# Nanobody edits against a Spirochaetota MpsC domain protein

A phenylalanine on one of the target's strands is the only aromatic residue in a site that otherwise mixes aliphatic, small polar and charged side chains. The target is a Na+-translocating membrane potential-generating system MpsC domain-containing protein from Spirochaetota, possibly a single domain of it. All structures and outcomes here come from computational prediction, and none from experiment.

Target sequence: MKSDAAQLMRVAEEVLKYFYIRGSRSVKVSYDFGEERSFCAVSAKDILLEAKDEAYLRHVFDGPVQPEIANYYGTLVGRRRDELEMELVGTMAELEDLQNEEGLGVVLVLSRREMEYRSAHKK

Starting nanobody: QVQLQESGGGLVQPGGSLRLSCAASGSILYILISGWYRQTPGNQRELVATIILPDLIDYADSLKGRFTISRENAENTVYLQMNSLKPEDTAIYYCKYLVYINPRSREDYWGQGTQVTVSS

Predicted complex (target, then binder):
Amino acid sequence: MKSDAAQLMRVAEEVLKYFYIRGSRSVKVSYDFGEERSFCAVSAKDILLEAKDEAYLRHVFDGPVQPEIANYYGTLVGRRRDELEMELVGTMAELEDLQNEEGLGVVLVLSRREMEYRSAHKK
Amino acid sequence: QVQLQESGGGLVQPGGSLRLSCAASGSILYILISGWYRQTPGNQRELVATIILPDLIDYADSLKGRFTISRENAENTVYLQMNSLKPEDTAIYYCKYLVYINPRSREDYWGQGTQVTVSS
């Protein structure tokens, strides 16, 4: 299993836990592992996130992957465990889309660029 | 660049059916999301149905069972089969694609909109 694929699966697992803690009892995860970029979608049709939680998710996955930030979150005091774990994995994936709408539930789509593909195709 | 071509709208009686299509052309590396939204005057666009990744399909609850989304990958075309149409389904229908045109560039593309009118 490629290291980048393992990281994306770890991110999806934390999102699944996040939705479960927020009341979901039916979470679906779908993966598409590509040569250049891999994707996952985590879907919970049985819940809606509060506006503050939606904004939190958009913030956590906003911007490029930053592995150095993960080292700092181990020292944060006063954070809930699920928020600390989410912030840690948020540096490992990029936000593609977030749906949070009445009648559709919550869907979070994330991606991660394949490091091995970038190196192999530069030559 | 990517261009969308929508077709299949029109006027239909209640209980009737229509099939919308939306073909994407241009340089596309990967399609993440393809789907349909609709809009009535004075309201925001609302999601009708999407295909996320190869196989995660989502529908608005009120349309479940009457509408079916499908995709023809060989021609980058998404379809919306609309059955048992009601006057409440009258709207402009927009297709949407979220795609990567290269490994670093993600782009949203919207169709021009297709009118669907359901009236007796």
């Amino acid at each position: 299993m490629k290291s980048d694929a393992a990281q994306l699966m770890r991110v999806a697992e934390e999102v699944l836990k996040y939705f479960y803690i927020r009341g979901s009892r039916s979470v679906k995860v779908s993966y598409d592992f590509g040569e250049e970029r891999s994707f996952c979608a985590v879907s919970a049709k049985d819940i809606l996130l509060e506006a503050k939680d939606e904004a939190y998710l958009r913030h956590v996955f906003d911007g490029p992957v930053q592995p150095e930030i993960a080292n700092y979150y181990g020292t944060l005091v006063g954070r809930r465990r699920d928020e600390l774990e989410m912030e840690l994995v948020g540096t490992m994936a990029e936000l593609e889309d977030l749906q949070n709408e009445e009648g559709l539930g919550v869907v979070l789509v994330l991606s991660r660029r394949e490091m091995e593909y970038r190196s192999a195709h530069k030559k | 660049q990517v261009q969308l071509q929508e077709s299949g709208g029109g006027l239909v009686q209640p209980g009737g059916s229509l099939r919308l299509s939306c073909a994407a052309s241009g340089s596309i590396l990967y399609i993440l999301i393809s789907g349909w939204y609709r809009q009535t005057p004075g309201n925001q666009r609302e999601l009708v149905a999407t295909i996320i990744l190869p196989d995660l399909i989502d529908y608005a609850d009120s349309l479940k069972g009457r509408f079916t989304i499908s995709r023809e990958n060989a021609e980058n075309t998404v379809y919306l089969q609309m059955n048992s149409l009601k006057p409440e389904d009258t709207a402009i229908y927009y297709c949407k694609y979220l795609v990567y045109i290269n490994p670093r560039s993600r782009e949203d593309y919207w169709g021009q909109g297709t009118q669907v009118t359901v009236s007796s």

Numbering is sequential along each chain, not by an antibody scheme. Every edit is to the nanobody, and each design is compared with the parent, the best design so far.

## 1. L53N

With L53N, computed binding goes down. In the parent, this CDR2 leucine lies against target S30, D32, F39, C40 and A41. Asparagine is similar in size but polar, and the model no longer places the binder confidently, suggesting that this patch favors a hydrophobic partner.

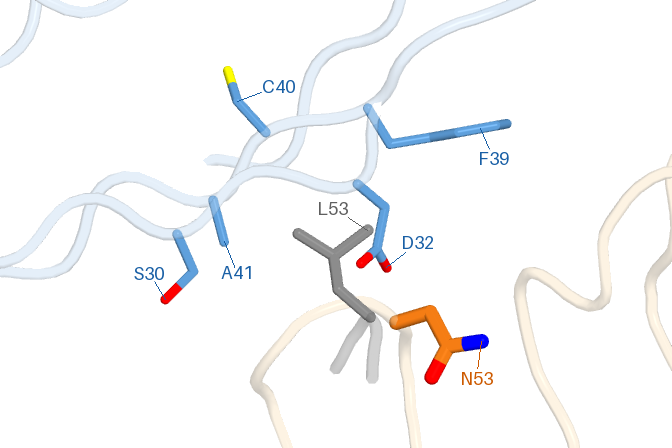
L53N beside target S30, D32, F39, C40 and A41, with the old side chain gray, the new one orange and target residues blue. Throughout, dashed lines are the polar contacts of just the one model drawn; some don't hold up in repeat predictions, and the text doesn't count them.

## 2. L53Y

L53Y is predicted to bind far worse. No reliable pose emerges, so the cause is an inference: a rigid phenol ring may be too large for the space leucine occupies beside target F39 and A41.

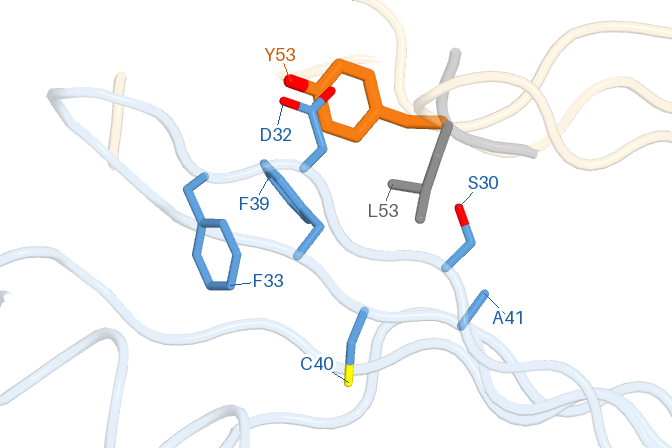
L53Y laid onto the parent's pose, with target S30, D32, F33, F39, C40 and A41.

## 3. L29V + L53D

L29V + L53D is predicted to be strongly deleterious, and the pose is again uncertain. L29 in CDR1 only grazes target E36, whereas aspartate at 53 would bring negative charge next to target D32 and F39. That makes L53D the likelier cause, though the edits are not separated.

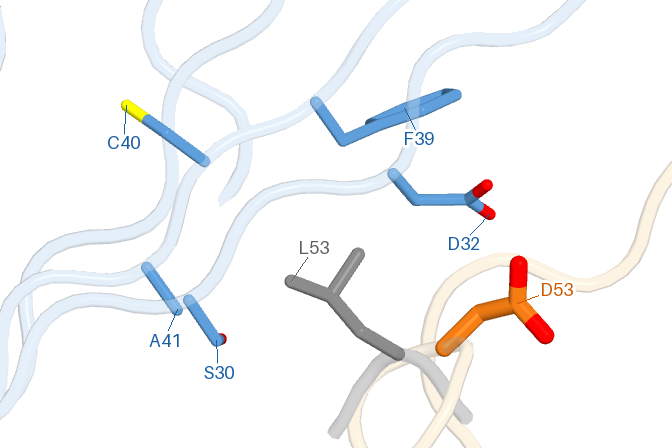
L53D with target S30, D32, F39, C40 and A41.

## 4. D58N

D58N is expected to help, and becomes the parent. The CDR2 aspartate forms a salt bridge with target K45. Asparagine instead hydrogen-bonds to target Q99 and rests against target L104, while binder L32 gains contact with target V109. A neutral amide may suit this partly hydrophobic spot better than a carboxylate, which is costly to strip of water.

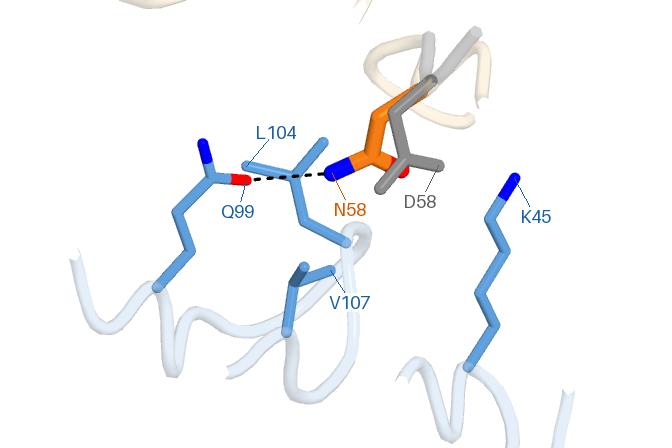
D58N with target K45, Q99, L104 and V107.

## 5. L32W

The L32W design is predicted to bind worse. L32 in CDR1 nestles among target F39, E96 and V109. With tryptophan there is no dependable model of the complex, plausibly because the indole overfills that space.

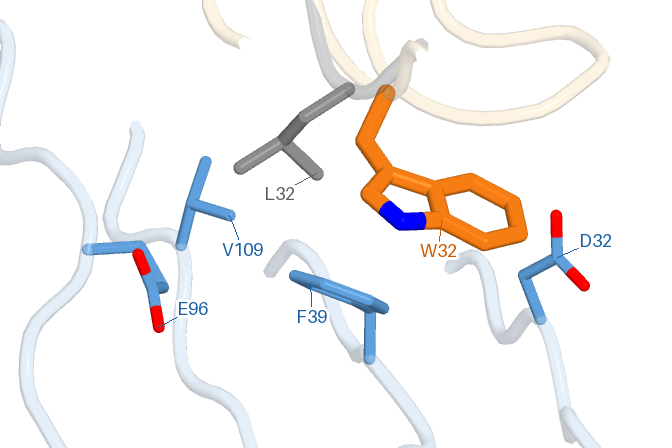
L32W with target D32, F39, E96 and V109.

## 6. L32P + L56A

Together, L32P + L56A are predicted to be neutral, and the parent stays. Proline retains target F39 but loses E96 and V109, and alanine in CDR2 gives up the leucine's contact with target S43. Binder Y30 gains contacts with target G34 and the E36 backbone, and binder I33 reaches target V109. These gains may offset the losses, which include hydrogen bonds from binder D55 to target S30 and binder D61 to target G103.

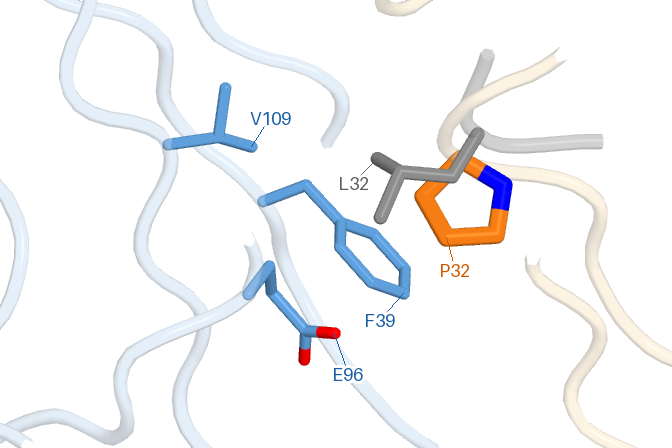
L32P with target F39, E96 and V109.

## 7. R104Q

Computed binding is essentially unchanged by R104Q, which is not kept. The CDR3 arginine lies against target R113, pairing like charges. Glutamine keeps the contact without the charge, so the repulsion seems to cost little, although binder L53 also loses touch with target C40.

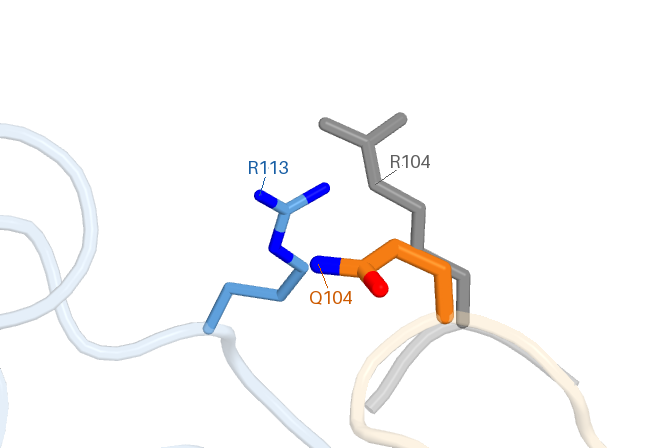
R104Q with target R113.

## 8. P103W

P103W sends computed binding sharply up and becomes the parent. The CDR3 proline touches target E36, and its backbone hydrogen-bonds to target R37. Tryptophan trades that bond for packing across target E36, R37 and F39. Its broad ring probably suits both the phenylalanine and the long charged side chains. Binder R104 also no longer sits close to the charge of target R113, while binder L32 and L53 lose target V109 and S30, respectively.

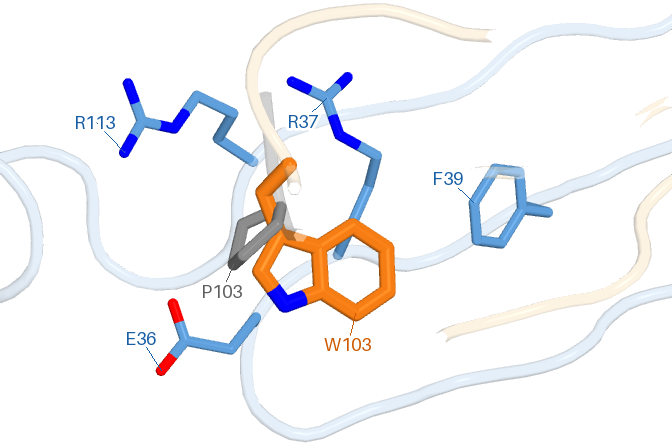
P103W with target E36, R37, F39 and R113.

## 9. L32F

L32F is expected to hurt. Phenylalanine touches target F39 and E96 just as leucine does, so the contacts alone do not explain the loss. Taken with L32W, it suggests that this position accommodates aromatic bulk poorly.

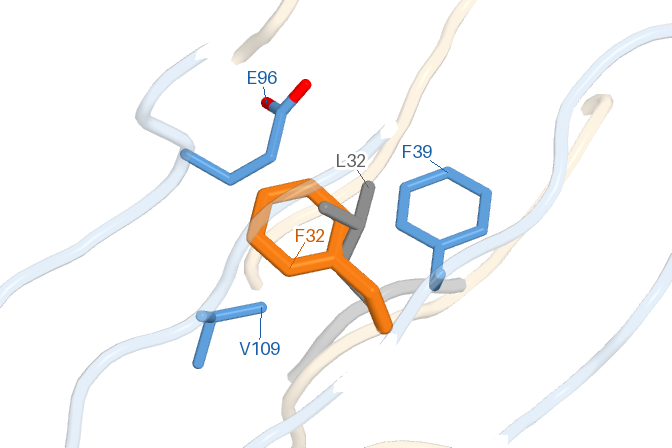
L32F with target F39, E96 and V109.

## 10. L56E

Computed binding goes down with L56E. Glutamate replaces the leucine's packing on target S43 with a hydrogen bond and adds a salt bridge to target K28. Some packing returns elsewhere, but binder I52 loses target V107 and binder D55 loses its hydrogen bond to target S30. The new polar contacts may not repay the desolvation and rearrangement of CDR2.

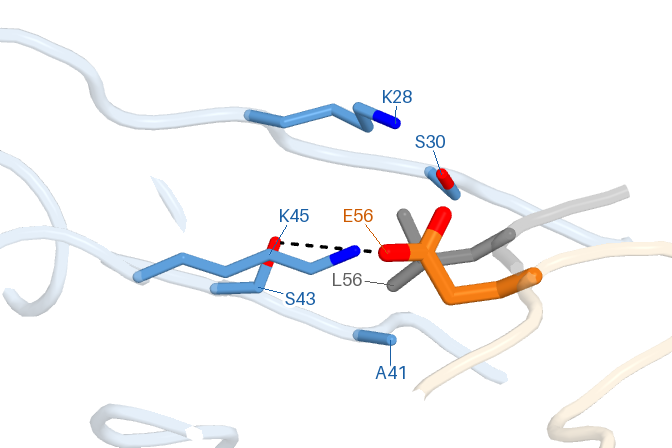
L56E with target K28, S30, A41, S43 and K45.

## 11. L98I

L98I is predicted to be deleterious. The CDR3 leucine only brushes target E96 and D97, and isoleucine makes no consistent target contact. So small a change hardly accounts for the outcome; an effect on the loop's shape is possible.

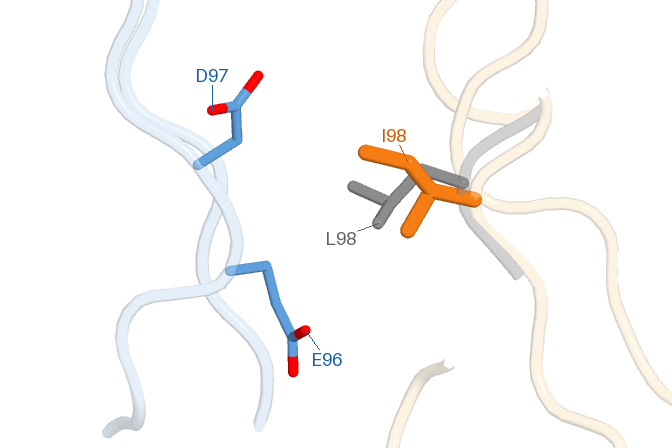
L98I with target E96 and D97.

## 12. Y30Q + R106K

The pair Y30Q + R106K is predicted to bind worse. Y30 in CDR1 hydrogen-bonds to target D32 and packs against D32 and F39, whereas glutamine keeps only F39. In CDR3, lysine preserves the arginine's salt bridge and backbone hydrogen bond with target E96, but loses the packing there and the bond to the target L95 backbone. Either edit could be responsible.

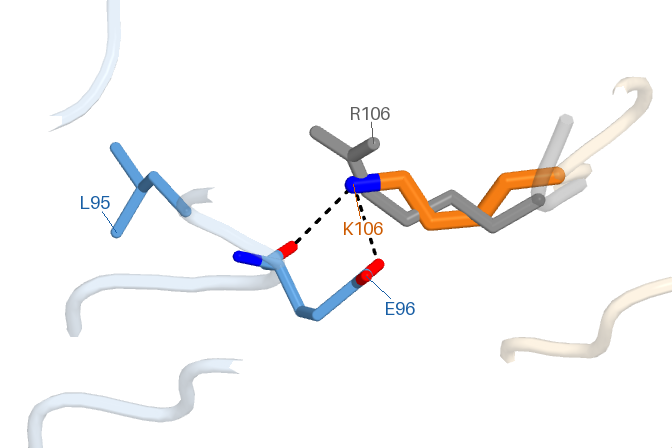
R106K with target L95 and E96.

## 13. L32I + R106K

With L32I + R106K, computed binding goes up, and both edits pass into the new parent. Isoleucine keeps the leucine's contacts with target F39 and E96. Lysine packs less than arginine but holds the salt bridge to target E96 and the hydrogen bonds to the L95 and E96 backbone. The backbone of binder Y59 also gains a hydrogen bond to target K45. Neither edit can be credited alone, but lysine's presence here points to Y30Q as the likelier problem in design 12.

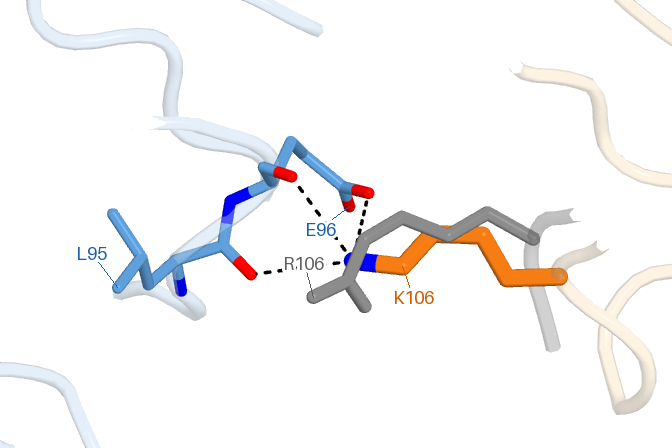
R106K with target L95 and E96.

## 14. I33Q

I33Q is predicted to be neutral and is not carried forward. The CDR1 isoleucine rests on target D97, while glutamine only skims target D97 and Q99. This contact apparently contributes little.

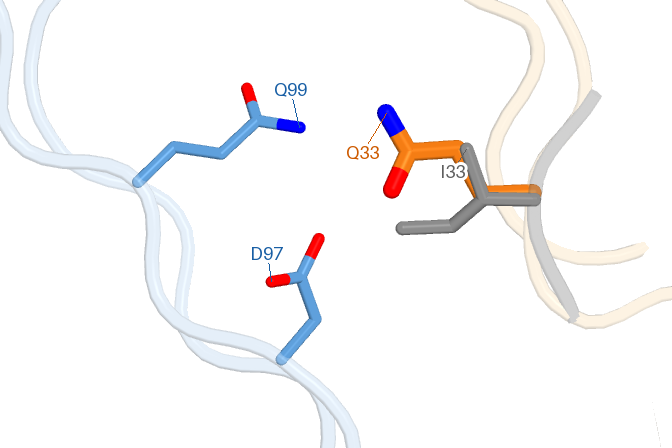
I33Q with target D97 and Q99.

## 15. L98R + W103F

L98R + W103F is expected to hurt. Arginine turns a marginal contact into a salt bridge with target D97 and a hydrogen bond to the E96 backbone. Phenylalanine keeps target E36, reaches Y117 and bonds to R37 through its backbone, but no longer covers R37 or F39. Binder R104 again approaches target R113. The smaller ring is a plausible cause, but so is replacing L98, given design 11.

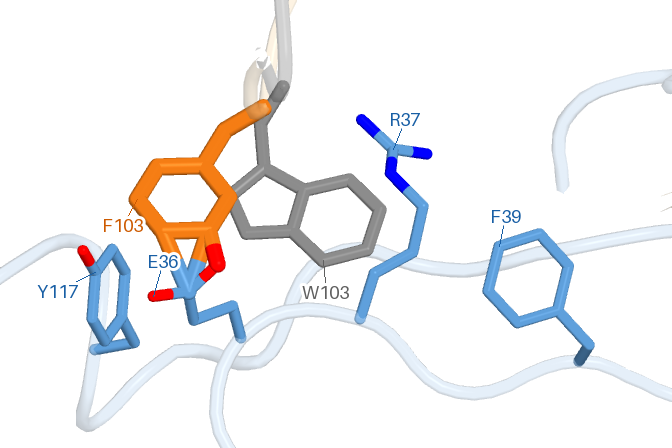
W103F with target E36, R37, F39 and Y117.

## 16. V99D

The V99D design is predicted to bind worse. Neither residue at this CDR3 position makes a lasting target contact, so the interface offers no direct explanation. Aspartate may disturb the loop's own packing.

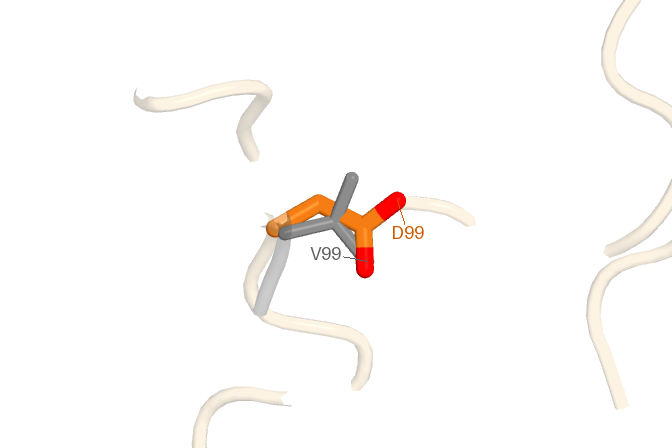
V99D, with no target residue close enough to be drawn.

## Final design and what the target favors

The best is design 13, which carries L32I + D58N + P103W + R106K. It has a confidently modelled interface and is predicted to bind far better than the start.

Final nanobody: QVQLQESGGGLVQPGGSLRLSCAASGSILYIIISGWYRQTPGNQRELVATIILPDLINYADSLKGRFTISRENAENTVYLQMNSLKPEDTAIYYCKYLVYINWRSKEDYWGQGTQVTVSS

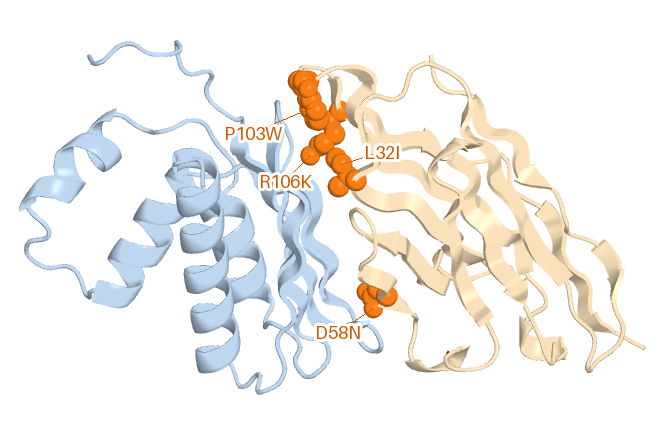
The final complex, with the target pale blue, the binder pale orange and side chains that differ from the start as orange spheres.

The predictions favor surrounding target F39 with hydrophobic side chains of the appropriate size: leucine at binder position 53, a compact aliphatic residue at 32, tryptophan at 103 and probably tyrosine at 30, which also hydrogen-bonds to target D32. Target E96 is held by binder Y100, never edited here, and by a positive residue at 106. At 58, a neutral amide is preferred, and in the final model it hydrogen-bonds to target K45. Positions 33 and 104 tolerate glutamine.

The predictions disfavor polar replacements or tyrosine at 53, aromatic rings at 32, glutamate at 56, and the tested changes to L98 and V99, although those residues have little or no target contact. An added salt bridge is not by itself enough to improve computed binding.